# Side-chain changes in a minibinder against a HicB-like antitoxin

The starting design was a 74-residue minibinder directed at a HicB-like antitoxin domain-containing protein.

Target sequence: MKNYFALVDKDPDSAFGIRFPDIPGCFSAADEAEDIVPNAVEALQLWAEDMPVPEPSSHEAILALPDIRSALAEGGYLVSVPLIDNDSAVVRANVTFERGVLRAIDAVARERGITRSAFLSSAARKEIEAKH

Starting binder sequence: YRFLPELRGVDLSEFTDGNLKPVVLYVVMRHAHIPDKGILQRIIDDTAREVRRRGVDNAYDLMDVVREVLRRYQ

All structures and binding outcomes described here were computed predictions, and none was measured experimentally.

The binder laid its first helix across the target's strands. From this helix, Val23 and Tyr26 met target Phe27, Leu25 rested on target Ala29, and Met29 lay against target Ala15 and Ala29 through Asp31. In the preceding loop, binder Glu6 and Leu7 also touched target Phe27, while binder Phe15 and Thr16 reached target Trp47 and Asp50, respectively. Binder Arg2, Arg30 and Lys37 formed salt bridges with target aspartates.

Each design below was made from, and compared with, the best sequence up to that point, called the template.

## 1. Asn19Lys

The Asn19Lys variant was predicted to bind less strongly than the template. Binder Asn19, in the first helix, had grazed target Leu46, Trp47, Asp50 and Met51. A long, charged side chain may suit this largely hydrophobic patch poorly, but the variant could not be placed reliably on the target.

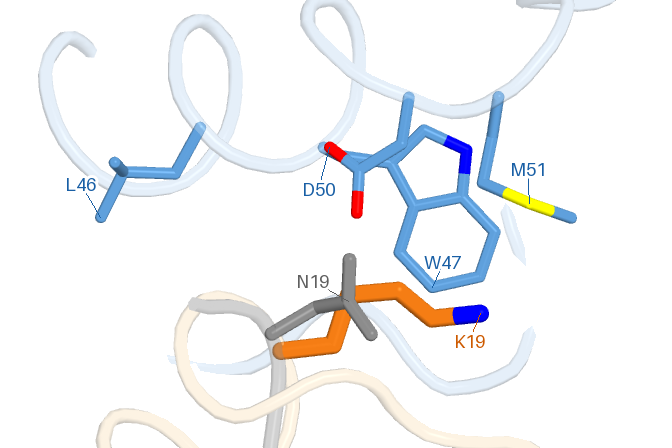
Asn19Lys near target Leu46, Trp47, Asp50 and Met51, with the old side chain gray, the new one orange and target residues blue. These views use one predicted model apiece and draw its polar contacts as dashes; the description keeps to bonds found in a majority of the models.

## 2. Met29Arg

With Met29Arg on the binder, predicted affinity decreased. Binder Met29 had covered target Ala15, Ala29, Ala30 and Asp31, with a hydrogen bond from its backbone to that of Ala15. Methionine plausibly suits this alanine-rich surface better than arginine, although there was no dependable model of the new complex.

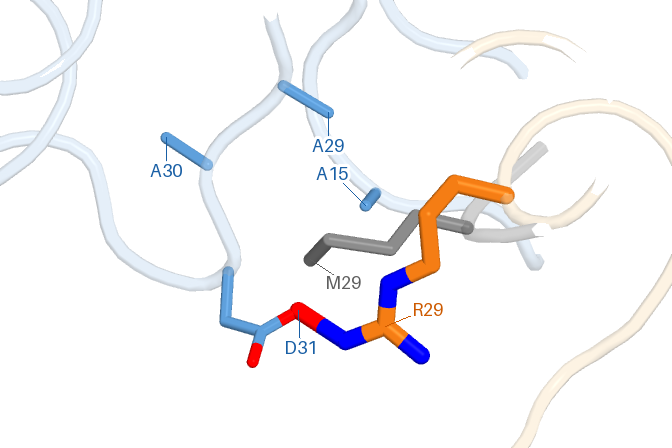
Met29Arg beside target Ala15, Ala29, Ala30 and Asp31.

## 3. His33Tyr

His33Tyr appeared to leave computed affinity about where it was. At this binder loop position, both histidine and tyrosine only brushed target Asp31, so exchanging one ring for another altered little at the interface.

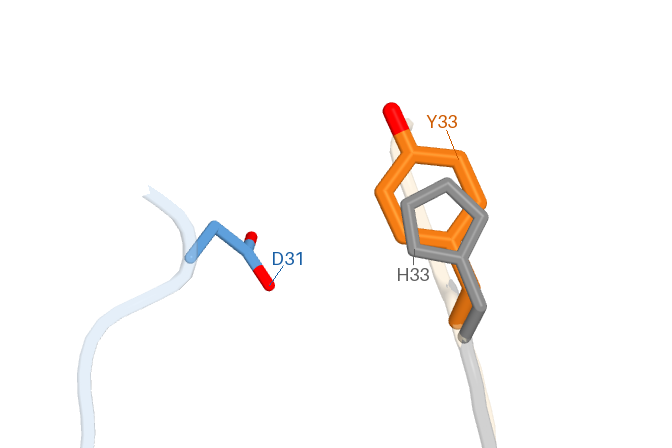
His33Tyr beside target Asp31.

## 4. Gly9Asp + Pro22Gly + Arg30Lys

The binder with Gly9Asp + Pro22Gly + Arg30Lys was expected to bind about as avidly as the template. Binder Lys30 preserved the salt bridges to target Asp9 and Asp11, suggesting that either positive side chain could serve. Binder position 9 still had no lasting contact, and Gly22, like proline, only skimmed the target. Elsewhere, binder Asn19 gained packing on target Trp47, while binder Val10 left target Gly25.

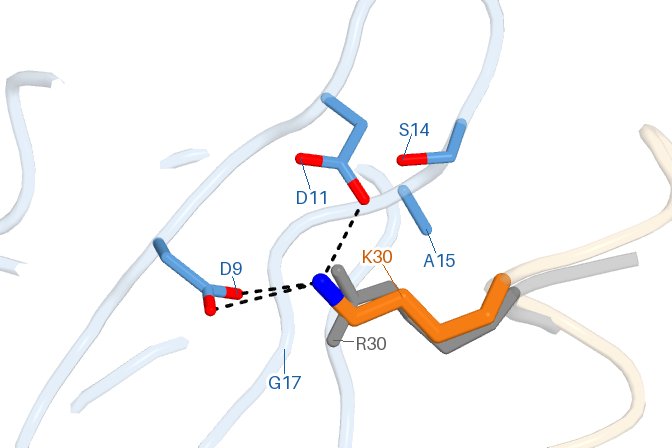
Arg30Lys with target Asp9, Asp11, Ser14, Ala15 and Gly17.

## 5. Val10Phe

Val10Phe brought no clear departure from the template's predicted affinity. In the binder loop, valine had touched target Gly25, and the larger ring reached target Pro24 and Phe27 as well. Binder Phe15 lost its packing on target Trp47, however, so gains and losses may have cancelled.

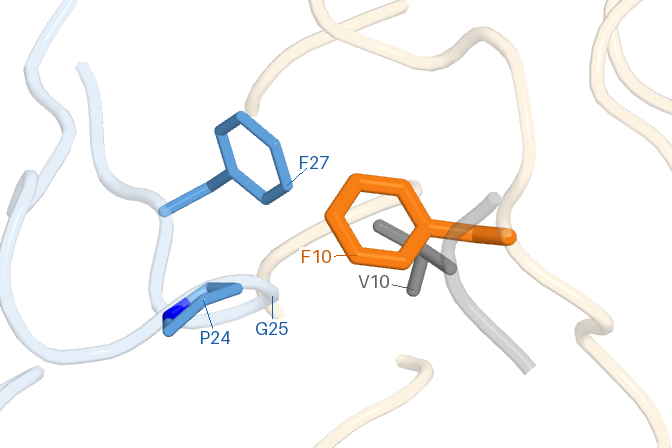
Val10Phe with target Pro24, Gly25 and Phe27.

## 6. Arg2Gln

Grafting Arg2Gln onto the template left its modelled grip essentially unchanged. Binder Arg2 had formed a salt bridge from the loop to target Asp11, whereas neutral glutamine found no regular partner. The bridge seemed dispensable, perhaps because binder Arg30 engaged the same aspartate.

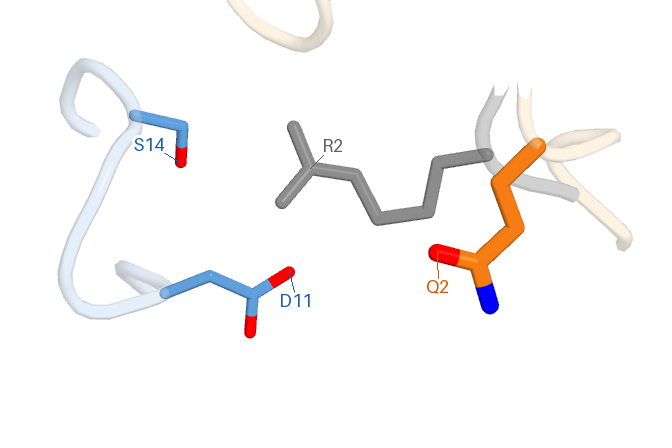
Arg2Gln near target Asp11 and Ser14.

## 7. Glu14Lys

The Glu14Lys variant was predicted to bind about as strongly as the template. This binder loop residue made only glancing contact with target Met51 before and after, which probably explains why its charge could be reversed.

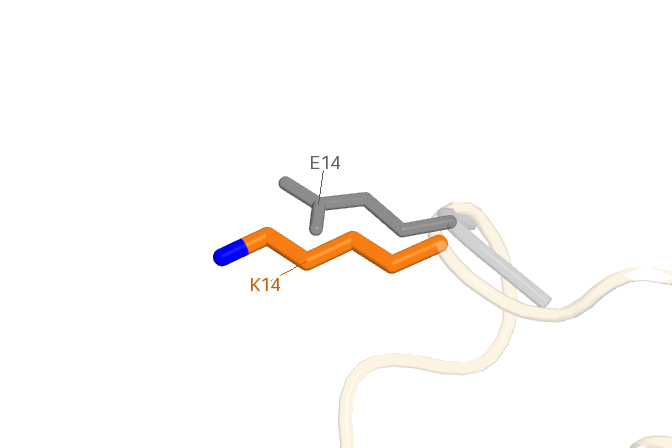
Glu14Lys, with no target residue near enough to be drawn.

## 8. Glu6Asp + Phe15Tyr + Met29Arg

With Glu6Asp + Phe15Tyr + Met29Arg, computed affinity roughly matched the template's. Binder Asp6 formed a salt bridge with target Arg19, but lost target Phe27 and sat near the like charge of target Asp9. Binder Tyr15 added a hydrogen bond to the backbone of target Gly25. Binder Arg29 paired with target Asp31 while giving up target Ala30. Since Met29Arg alone had been unfavorable, its companions may have compensated.

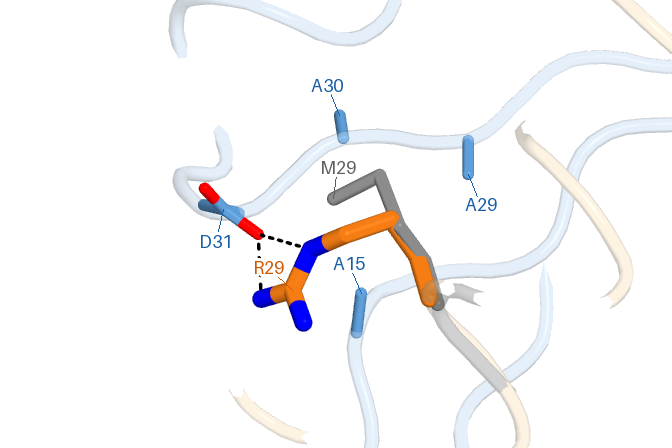
Met29Arg against target Ala15, Ala29, Ala30 and Asp31.

## 9. Pro22Tyr

Pro22Tyr left predicted affinity higher. In the binder's first helix, proline had scarcely reached target Phe27 and Leu46. Tyrosine packed against both, and against target Ser28 and Ala43, apparently filling space between a target strand and helix. Binder Asn19 also settled on target Trp47, although binder Thr16 lost its hydrogen bond to target Asp50. This design became the template.

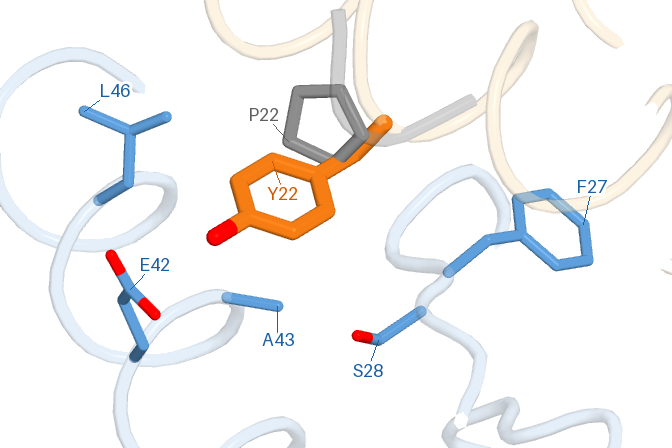
Pro22Tyr among target Phe27, Ser28, Glu42, Ala43 and Leu46.

## 10. Leu7Phe

The binder with Leu7Phe was expected to bind about as avidly as the template. Both side chains reached from the binder loop to target Phe27. An aliphatic group seemed sufficient for this hydrophobic contact, and leucine was retained.

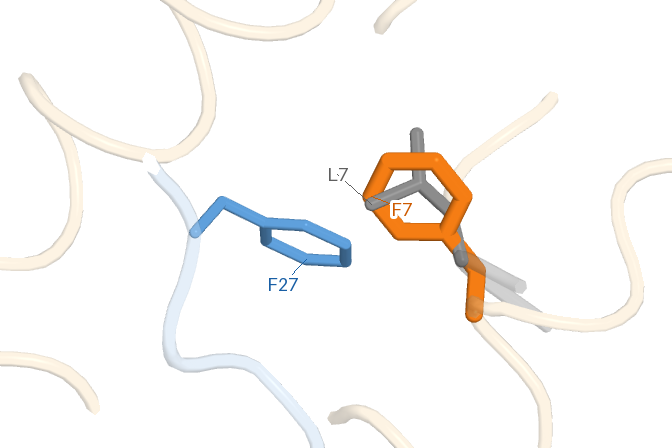
Leu7Phe beside target Phe27.

## 11. Leu7Met + Thr16His + Met29Gln

Leu7Met + Thr16His + Met29Gln produced a steep decline in predicted affinity. Binder Met7 still touched target Phe27, and binder His16 still touched target Asp50. Binder Gln29 kept the backbone bond to target Ala15, but traded packing on target Ala30 and Asp31 for a hydrogen bond to the latter. Placing a polar amide on the alanine patch may have been costly, though these modest changes neither explained the size of the decline nor singled out one mutation.

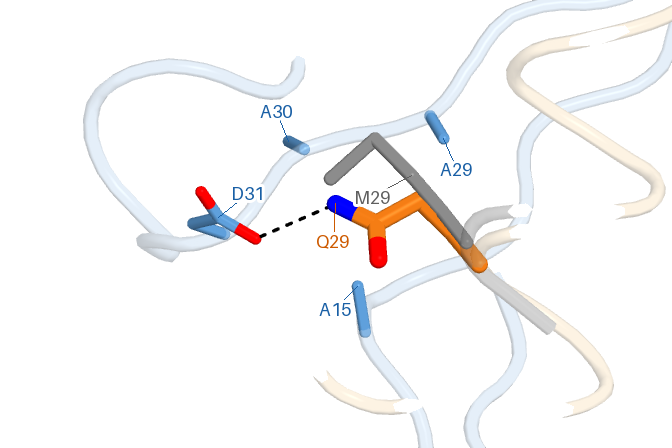
Met29Gln with target Ala15, Ala29, Ala30 and Asp31.

## 12. Glu6Pro

Introducing Glu6Pro greatly improved the template's modelled grip. Proline lay against target Arg19 and Phe27, just as glutamate had. Elsewhere, binder Arg2 gained a salt bridge to target Glu74, and binder Tyr22 exchanged its contact with target Phe27 for packing and a hydrogen bond with target Glu42.

Proline restricts backbone rotation, so it may have held the binder loop in a shape suited to binding while offering a nonpolar ring to target Phe27. This design, carrying Glu6Pro + Pro22Tyr, became the template.

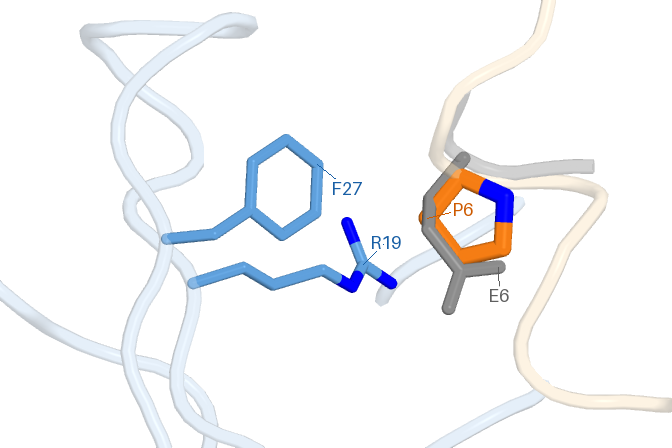
Glu6Pro beside target Arg19 and Phe27.

## 13. Tyr26Trp

The Tyr26Trp variant was predicted to bind far less strongly than the template. From the first helix, binder Tyr26 had covered target Gly17, Phe27 and Ser28. Tryptophan lost the Ser28 contact, and binder Tyr22 lost its hydrogen bond to target Glu42. Glycine leaves room for a ring to lie close against a strand, but the bulkier indole may have fitted this space poorly.

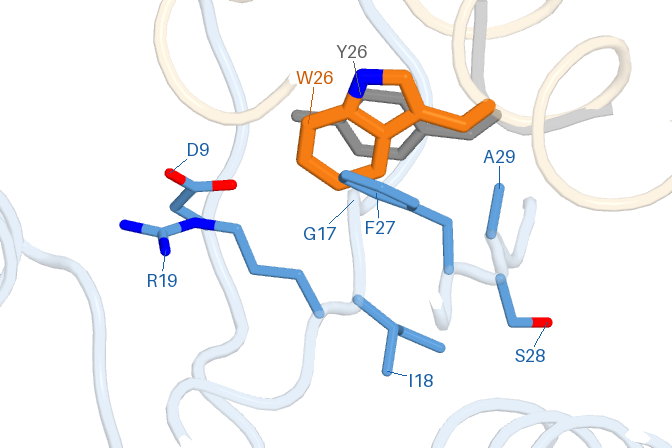
Tyr26Trp with surrounding target residues, including Gly17, Phe27 and Ser28.

## 14. Tyr22Leu + Val28Ile + Val56Ile

With Tyr22Leu + Val28Ile + Val56Ile, computed affinity decreased. Binder Leu22 retained target Ala43 and Leu46 but no longer reached target Ser28 or Glu42, and its side chain could not form hydrogen bonds. Binder positions 28 and 56 had no persistent target contact before or after. Position 22 was therefore the likeliest cause, although its effect was not isolated.

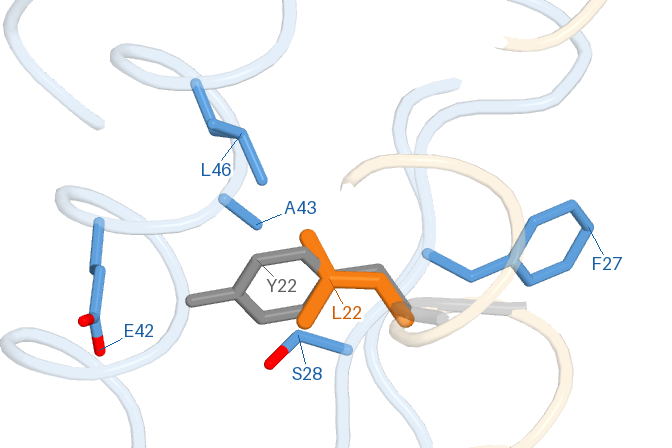
Tyr22Leu among target Phe27, Ser28, Glu42, Ala43 and Leu46.

## 15. Phe3Leu

Phe3Leu left predicted affinity much lower. Neither residue at this binder loop position stayed in touch with the target, so direct contacts did not explain the result. Binder Arg2 lost its bridge to target Glu74 and binder Tyr22 changed its packing, hinting that the phenylalanine had supported the binder's own shape.

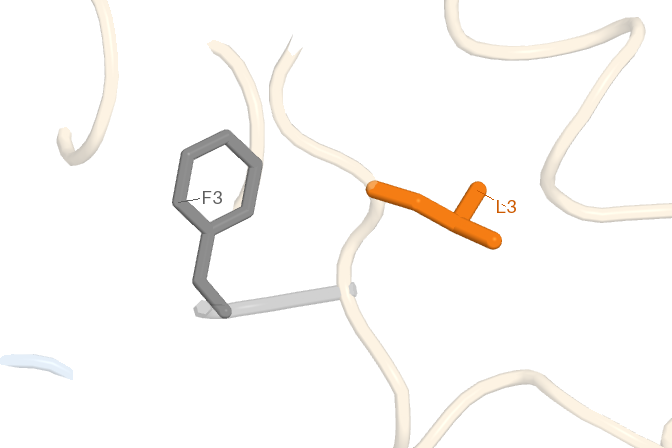
Phe3Leu, with the old binder laid onto the new pose and no target residue near enough to be drawn.

## 16. Phe15Leu + Asn19Pro + Tyr22Gln

The binder with Phe15Leu + Asn19Pro + Tyr22Gln was expected to bind more avidly than the template. Binder Leu15 kept target Trp47 but released target Gly25. Binder Pro19 lay against target Leu46 as well as Trp47, presenting a compact nonpolar surface to both. Binder Gln22 gave up target Glu42, retained target Ala43 and Leu46, and formed hydrogen bonds to target Ser28 and the backbone of target Phe27. Farther along the helix, binder Arg30 gained hydrogen bonds to target Ser14 and Ala15.

An amide can both donate and accept hydrogen bonds, which may have suited the target strand, but no single mutation could be credited. All three passed into the new template.

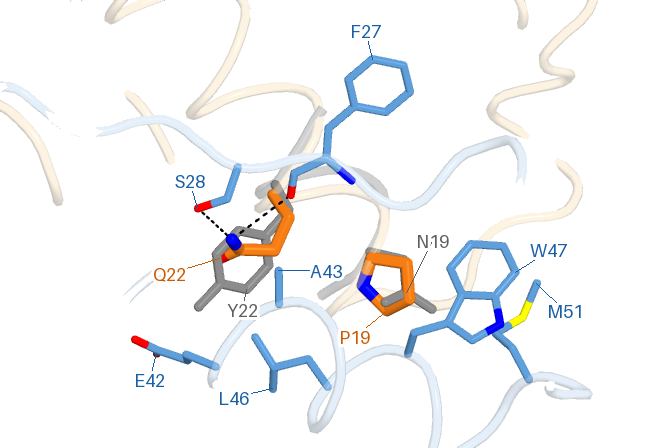
Tyr22Gln and Asn19Pro with target residues including Phe27, Ser28, Ala43, Leu46 and Trp47.

## 17. Arg30Pro

Arg30Pro brought a large decline in predicted affinity. Binder Arg30 had formed salt bridges with target Asp9 and Asp11, hydrogen-bonded to target Ser14 and Ala15, and rested on target Gly17. No trustworthy placement emerged for the variant. Proline lacks both a positive charge and a backbone NH, so it probably removed the charge pairing and distorted the helix.

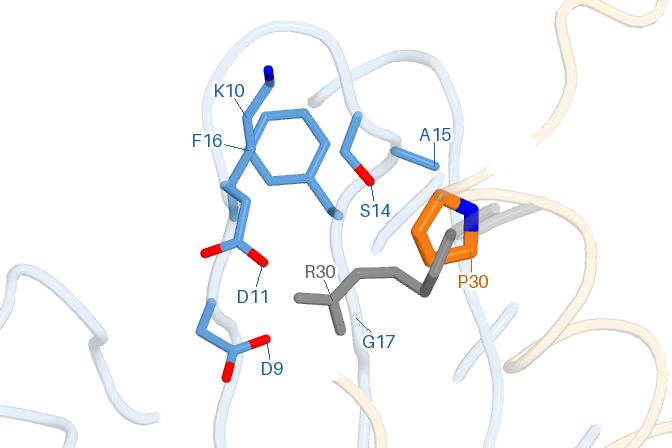
Arg30Pro, with the variant laid onto the earlier design's pose near target Asp9, Asp11, Ser14, Ala15 and Gly17.

## 18. Thr16His + Pro19Phe + Met29Arg

Grafting Thr16His + Pro19Phe + Met29Arg onto the template greatly loosened its modelled grip. Binder His16 only grazed target Asp50 and Met51, where threonine had packed. Binder Phe19 kept target Leu46 and Trp47 and added Met51, while binder Arg29 again paired with target Asp31 and lost target Ala30. Binder Gln22 also came away from target Ala43 and Leu46, and binder Leu25 from target Ser28. Together, the larger side chains may have unseated the helix.

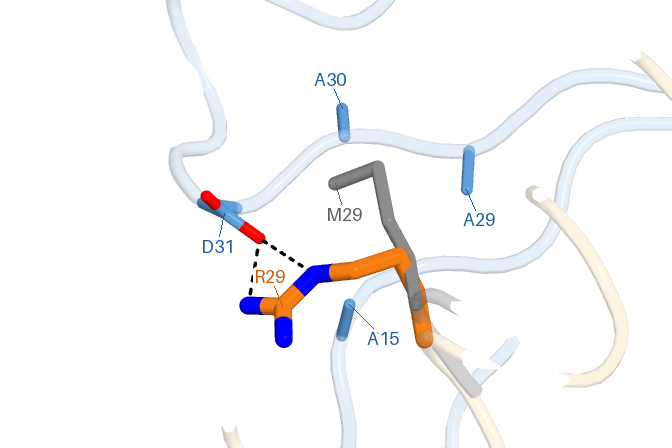
Met29Arg near target Ala15, Ala29, Ala30 and Asp31.

## The best design and what the target favors

Design 16 was the best overall and was predicted to bind far more strongly than the starting design, from which it differed by Glu6Pro + Phe15Leu + Asn19Pro + Pro22Gln.

Final binder sequence: YRFLPPLRGVDLSELTDGPLKQVVLYVVMRHAHIPDKGILQRIIDDTAREVRRRGVDNAYDLMDVVREVLRRYQ

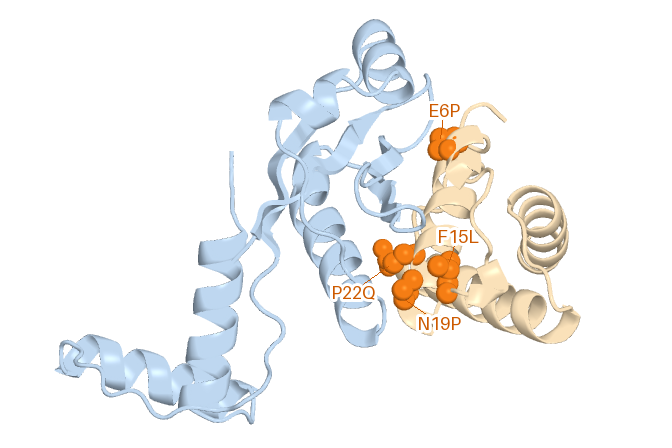
The whole final complex, with the target pale blue, the binder pale orange and side chains that differ from the start as orange spheres.

The predictions favored a binder that surrounded target Phe27 with Pro6, a hydrophobic residue at position 7 and Tyr26. At binder position 22, they favored a side chain that spanned the target's strand and helix and carried a polar group, as tyrosine and glutamine did. Binder Leu15 and Pro19 gave compact nonpolar cover to target Trp47, although they were tested only together with Gln22. At the other end of the helix, the preferred arrangement placed binder Met29 on the target's alanine patch and a positive residue at binder position 30 beside target Asp9 and Asp11.

In the binder, the predictions argued against lysine at 19, tryptophan at 26, arginine alone at 29 and proline at 30, and against leucine in place of Phe3 despite its lack of direct contact. Histidine at 16, phenylalanine at 19, leucine at 22 and glutamine at 29 were suspect, but appeared only in combinations. The mutations tried at peripheral positions 2, 10, 14 and 33 made little difference to predicted binding.